Designing a Minibinder Against the Bacterial Protein DinB

This site on the damage-inducible protein DinB poses a problem of mixed chemistry. A helix presents small and aromatic side chains among charged ones, while a neighboring loop offers backbone groups for hydrogen bonding. A binder must cover the nonpolar surface without leaving polar groups stranded.

Target sequence: MTVRDLYTLFDYSYWANEKLLRRIEPLTPEAFTRPVAGSYRSIRNTLVHVLSTEWGWLSRCGGLERGRRLEADDYPTLESIRRDWRPVEAHMRAFLDGLEDADLARMVVYTGAGGAKRSMPLGALLHHAANHAVHHRGQVALLLRELGHTPGNVDLLFYYAEKRGVPAW

Starting binder, 78 residues: MSDEKIARLARKIDGMDPLEGAAFFFLKFRQIERRDIRRLARALSPRRRRELEEALRRIGFPYPELARAARRILRRAR

The predicted pose of the binder on its target:
């Protein structure tokens, strides 16, 4: 896996985020925050978890000290989530632009459960952050269907097809 | 840091959109010596320095003190 591959996965992630956020826009505030069976029980809580996790891994990978914790209660509206995700995206793109493929083998030390020190290659942590977003976008799509809204199609193949100007299927 | 490396960083920032450029400048502000970050700021165009100064208000949301310091570097690079 190269830095170029990782940049593509995050470009995909932001493309997919935008597609899903547009499907979330018609929800009432109650539907947006309402607990539904699933990972974090509401669309809002699931999106905040994705944002928080992406920021957390970027901070660890980039040598930034962790800032304030991102809590669901700080994000009452979709607009507040968009407001904070734009800077996180800018930081991620800038970080990746500063990398070379050789940097992906560098070990990143972080604190795990119970305060234990862990370490992983930079490339593995970045790959995990991109894949973690895919995992939770699937949960958002399911929650949207449970609320009577179509989530559209955010599969990676559709991202590549759009970039080529051809049908995916 | 060499003059050529400073110039290369400045050209890289000039090729980015303002929000990404501000995030990249902020990353370098934390990584490199104060004298070199000042040299980088001076190597940017006056227009680019103004764009990044404004964008730093947005990208610094979890670190407002550091963002203010980075903005001061850009302001004083005249």

All structures here are computed, and the effects on binding are estimates that no experiment has tested. Each step is compared with the parent sequence, meaning the best design so far.

Step 1. The binder receives two replacements, Phe24→Met in helix 2 and Phe61→Lys in a loop. Phe24 rests on target Ala94, and Phe61 on target Asp84 and Pro87. Against the parent sequence, this variant wins on predicted affinity, and both replacements carry forward. Met24 keeps the Ala94 contact, while Lys61 lies against Trp55 and forms a salt bridge with Asp84. Binder Leu27 gains contact with His91 and Ala94, although binder Ile59 lets go of His91. An amine plausibly suits the acidic Asp84 better than a ring does, but neither replacement is tested alone.

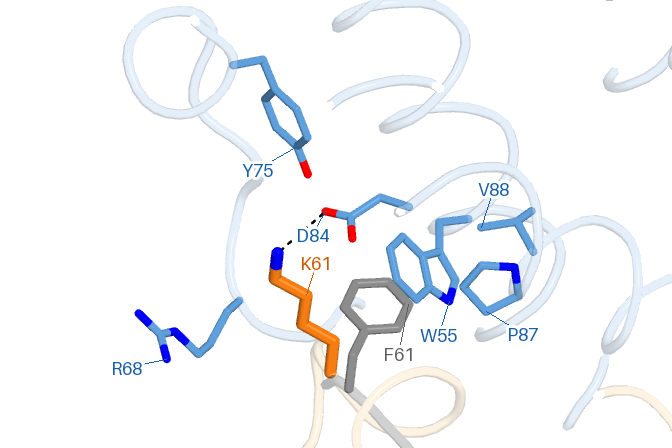
Phe61→Lys near target Trp55, Asp84 and Pro87, with the old side chain gray, the new one orange and target residues blue. Here and below, any dashes link polar atoms that lie close in one sampled model; only those that persist from model to model count as bonds in the text.

Step 2. Leu19→Phe and Phe26→Glu both alter binder helix 2. Leu19 touches target Arg86, Pro87 and Ala90, and Phe26 touches His91. With these replacements, the target is expected to find the binder a far looser partner. The model yields no reliable complex. The larger ring may crowd position 19, or glutamate may cover His91 poorly.

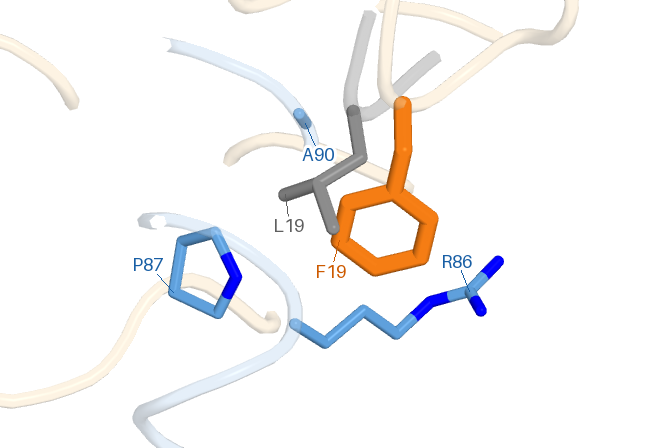
Leu19→Phe beside target Arg86, Pro87 and Ala90.

Step 3. Arg58→Leu changes a residue in binder helix 4 that hydrogen-bonds to the backbone of target Arg83 and leans on Pro87. The variant gives a large predicted loss of affinity, with no dependable binding geometry. Leucine's side chain cannot donate a hydrogen bond, which suggests that this polar link matters even beside the target's own arginines.

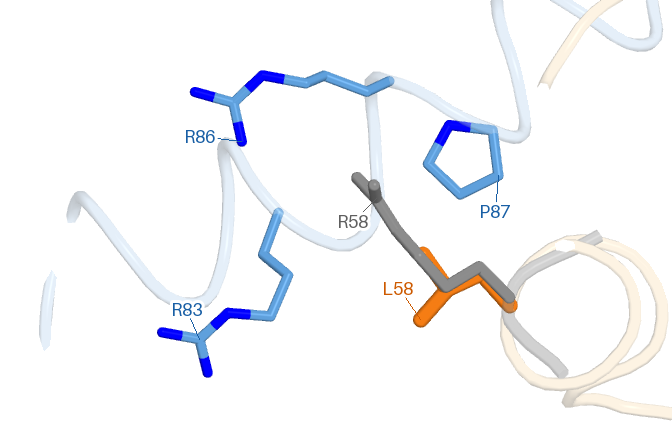
Arg58→Leu beside target Arg83, Arg86 and Pro87.

Step 4. Leu66→Arg, in binder helix 5, replaces a side chain that sits against target Leu64. Against the parent sequence, the variant loses heavily on predicted affinity. Its placement on the target becomes uncertain. A likely reason is that a charged group, costly to strip of water, now occupies a contact between two leucines.

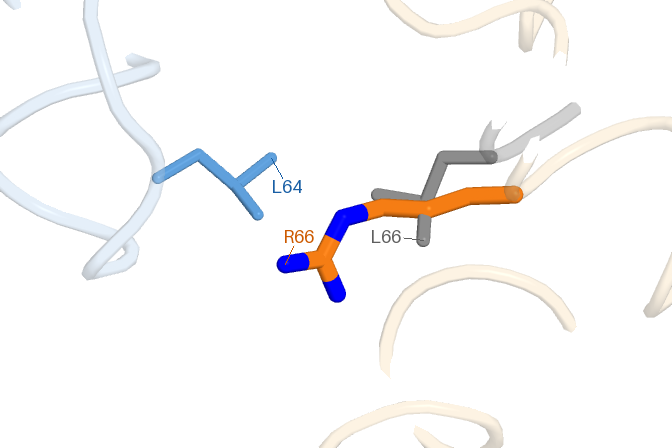
Leu66→Arg beside target Leu64.

Step 5. Arg58→Phe comes with Pro62→Tyr in the binder's loop. Arg58 holds the Arg83 backbone and touches Pro87; Pro62 contacts target Trp55 and Gly67 and shares a backbone hydrogen bond with Arg68. The target is predicted to find this variant a looser partner. Phe58 meets Trp55, Asp84, Pro87 and Val88, while Tyr62 meets Trp55, Arg68 and Leu70 and hydrogen-bonds to Tyr75. However, the bonds to the target backbone disappear, and binder Phe26 and Leu27 leave His91. The added aromatic packing apparently fails to repay those losses.

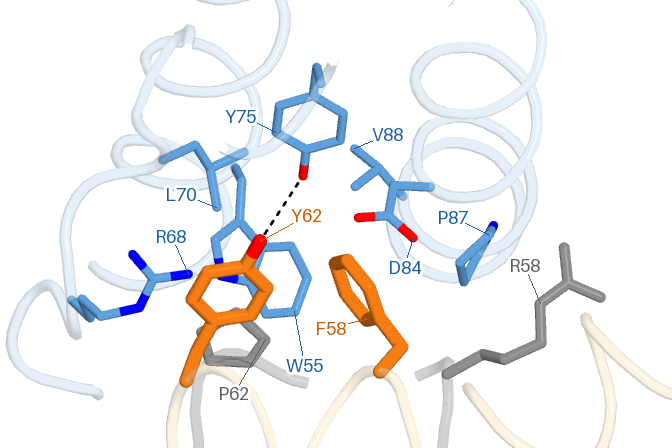
Pro62→Tyr and Arg58→Phe among target Trp55, Arg68, Leu70, Tyr75, Asp84, Pro87 and Val88.

Step 6. Lys12→Phe alters binder helix 1, where the lysine forms a salt bridge with target Asp97. Predicted affinity falls steeply, and the binder has no well-defined position. Setting a nonpolar ring in place of a flexible cation near an aspartate may be the cause.

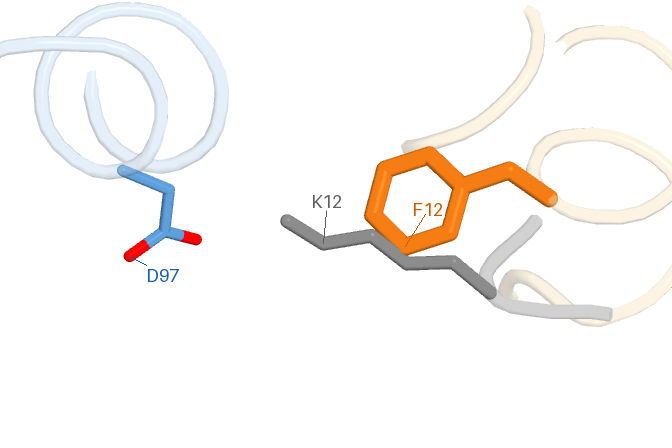
Lys12→Phe beside target Asp97.

Step 7. Tyr63→Gln changes the binder's loop. The tyrosine lies against target Ser59, Leu64, Arg66 and Gly67, hydrogen-bonding to Ser59 and to the backbone of Glu65 and Gly67. Against the parent sequence, the variant wins by a wide margin on predicted affinity and carries forward. Gln63 retains the Ser59 and Glu65 bonds and the Leu64 contact, and bonds to the backbone of Arg66 instead of Gly67. A slim amide that both donates and accepts hydrogen bonds may fit this target loop with less strain, though the contacts alone do not explain so large a gain.

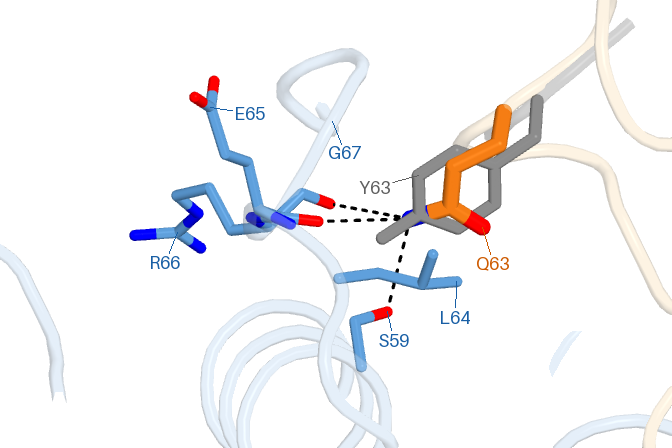
Tyr63→Gln among target Ser59, Leu64, Glu65, Arg66 and Gly67.

Step 8. Leu27→Lys is paired with Arg58→Tyr. Binder Leu27 covers target His91, Ala94 and Phe95, while Arg58 engages Arg83 and Pro87. The target is expected to hold this variant much more loosely. No trustworthy arrangement emerges. Either placing a charge on the nonpolar patch or removing the arginine could be responsible.

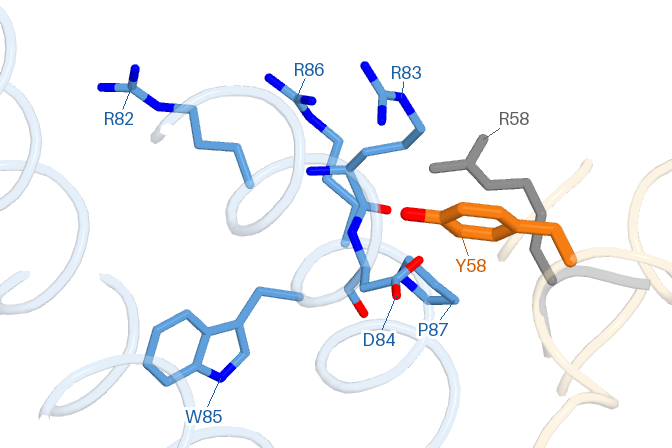
Arg58→Tyr, overlaid on the parent's pose, beside target residues Arg82 through Pro87.

Step 9. Arg58→Lys and Ile59→Arg alter neighbors in binder helix 4. Arg58 bonds to the Arg83 backbone, and Ile59 now touches target Pro87 and His91. The result is a large predicted loss of affinity, without a reliable complex. Lysine keeps the charge but may not reproduce arginine's hydrogen-bond geometry, and Arg59 brings another cation toward an arginine-rich helix. Their effects cannot be separated.

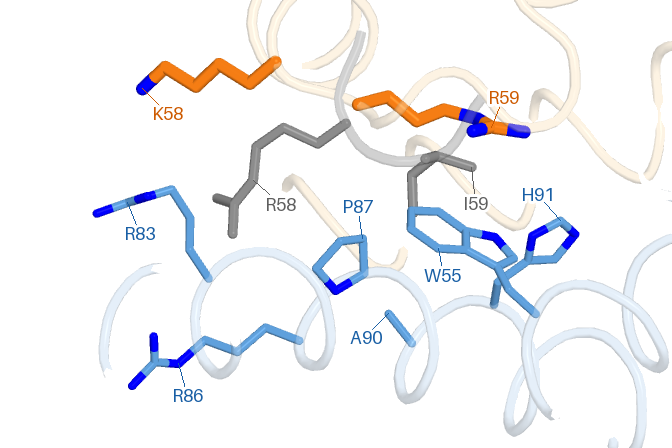
Ile59→Arg and Arg58→Lys, overlaid on the parent's pose, near target Trp55, Arg83, Arg86, Pro87, Ala90 and His91.

Step 10. Leu19→Gln accompanies Glu20→Met. Binder Leu19 rests on target Arg86 and Pro87, whereas Glu20 only grazes Ala90. Against the parent sequence, the variant loses badly on predicted affinity. The model cannot place it with confidence. A polar amide may be a poor substitute for leucine against the proline ring, although methionine could also contribute.

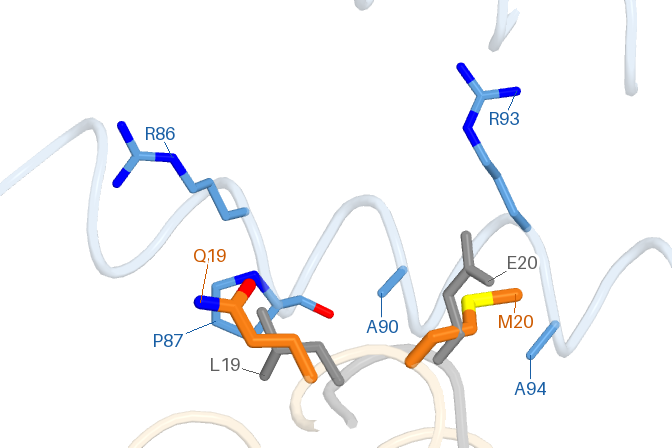
Leu19→Gln and Glu20→Met near target Arg86, Pro87, Ala90, Arg93 and Ala94.

Step 11. Leu19→Val changes that same contact with target Arg86 and Pro87, this time alone. The target is predicted to find the variant a far looser partner, and the binding geometry is again unresolved. Valine is nonpolar but shorter and less favorable in helices, so this position seems to need leucine's particular shape as well as its hydrophobicity.

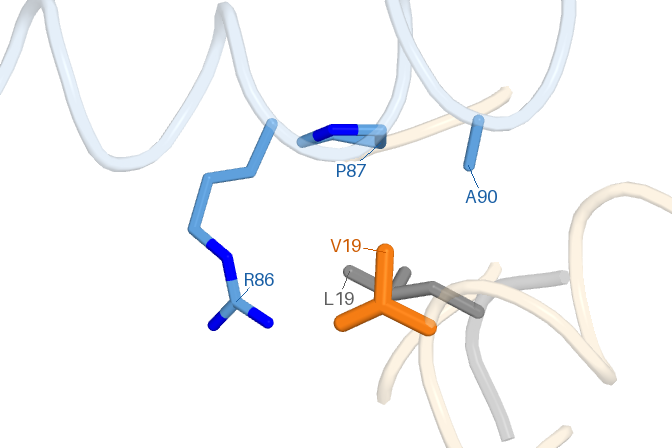
Leu19→Val beside target Arg86, Pro87 and Ala90.

Step 12. Ala23→Phe and Phe26→Asp replace two binder residues that both touch target His91. Predicted affinity drops sharply, and no dependable complex forms in the model. A ring may not fit in alanine's space, while aspartate gives up the aromatic contact. Either could account for the result.

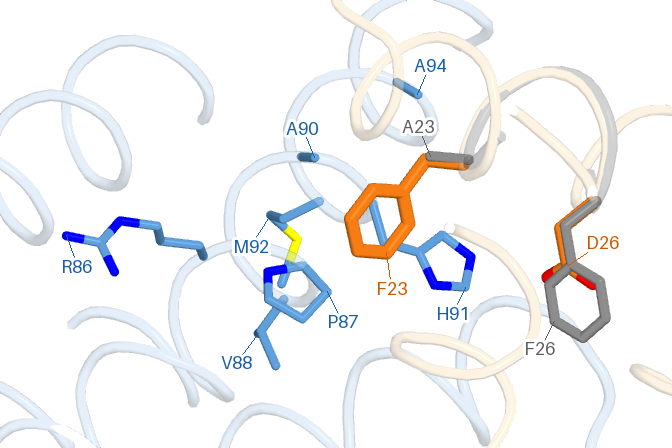
Ala23→Phe and Phe26→Asp, overlaid on the parent's pose, near target Pro87, Ala90, His91 and Ala94.

Step 13. Lys12→Arg exchanges the binder's salt-bridge partner for target Asp97. Against the parent sequence, the variant roughly ties on predicted affinity, so lysine stays. Arg12 makes only marginal contact with Asp97. Read alongside step 6, this suggests that a flexible, positive side chain matters more here than the exact salt bridge.

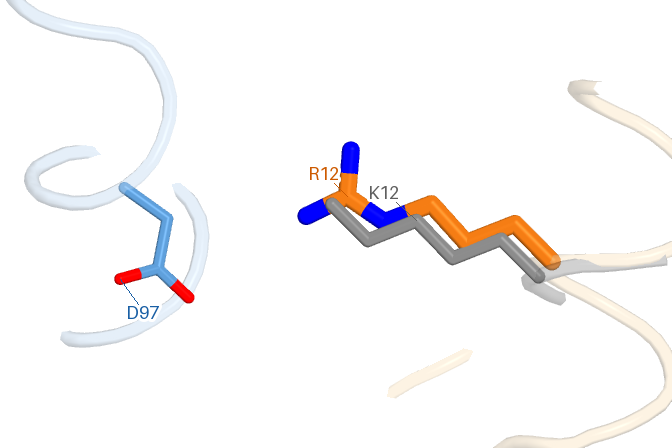
Lys12→Arg beside target Asp97.

Step 14. Glu20→Arg reverses the charge of a binder residue that just brushes target Ala90. The target is expected to find this variant a tighter partner, and it becomes the parent sequence. Arg20 lies along Ala90, Arg93 and Ala94, while binder Arg30 gives up a hydrogen bond to His91. No new salt bridge appears, so the gain probably comes from the longer side chain covering more of the helix.

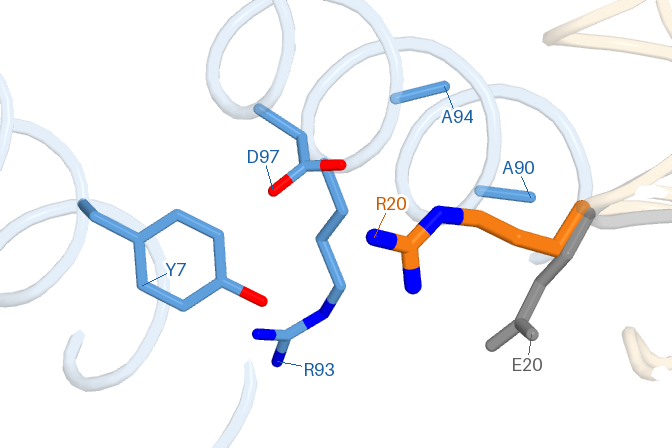
Glu20→Arg near target Tyr7, Ala90, Arg93, Ala94 and Asp97.

Step 15. Leu19→Asn is combined with Arg20→Leu. Binder Leu19 contacts target Arg86 and Pro87, and Arg20 spans Ala90, Arg93 and Ala94. The variant gives a large predicted loss of affinity and has no reliable placement. Asparagine lacks leucine's nonpolar surface, and leucine lacks arginine's reach, so both replacements may contribute.

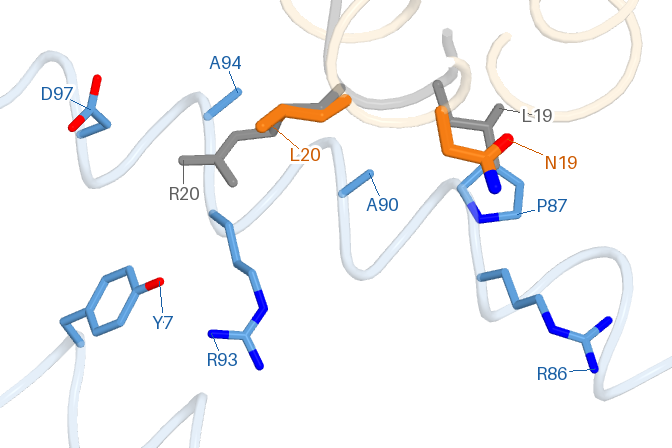
Arg20→Leu and Leu19→Asn near target Arg86, Pro87, Ala90, Arg93 and Ala94.

The best design overall comes from step 14 and carries Glu20→Arg, Phe24→Met, Phe61→Lys and Tyr63→Gln. It is predicted to bind far better than the starting binder, with a confidently modeled interface.

Final sequence: MSDEKIARLARKIDGMDPLRGAAMFFLKFRQIERRDIRRLARALSPRRRRELEEALRRIGKPQPELARAARRILRRAR

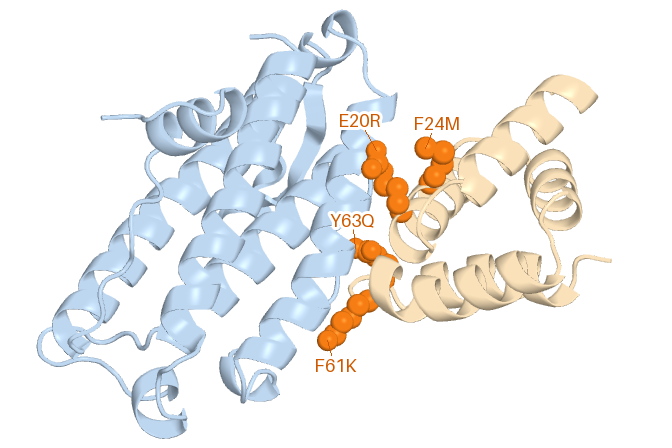
The final complex, with the target pale blue, the binder pale orange and side chains that differ from the start as orange spheres.

The predictions favor nonpolar coverage of the target helix from Pro87 to Phe95, supplied by binder Leu19, Ala23, Phe26, Leu27 and Ile59, with Arg20 extending along it and Leu66 covering target Leu64. They also favor well-placed polar groups: Arg58 at the Arg83 backbone, Gln63 at Ser59 and the adjoining loop, Pro62's backbone at Arg68, Lys61 at Asp84, and lysine or arginine at position 12 near Asp97. They argue against shortening Leu19, charging position 66, putting an aromatic ring at position 12, or giving up Arg58. Charges at binder positions 26, 27 and 59 and extra bulk at 23 and 62 also look unfavorable, though that evidence comes only from paired replacements.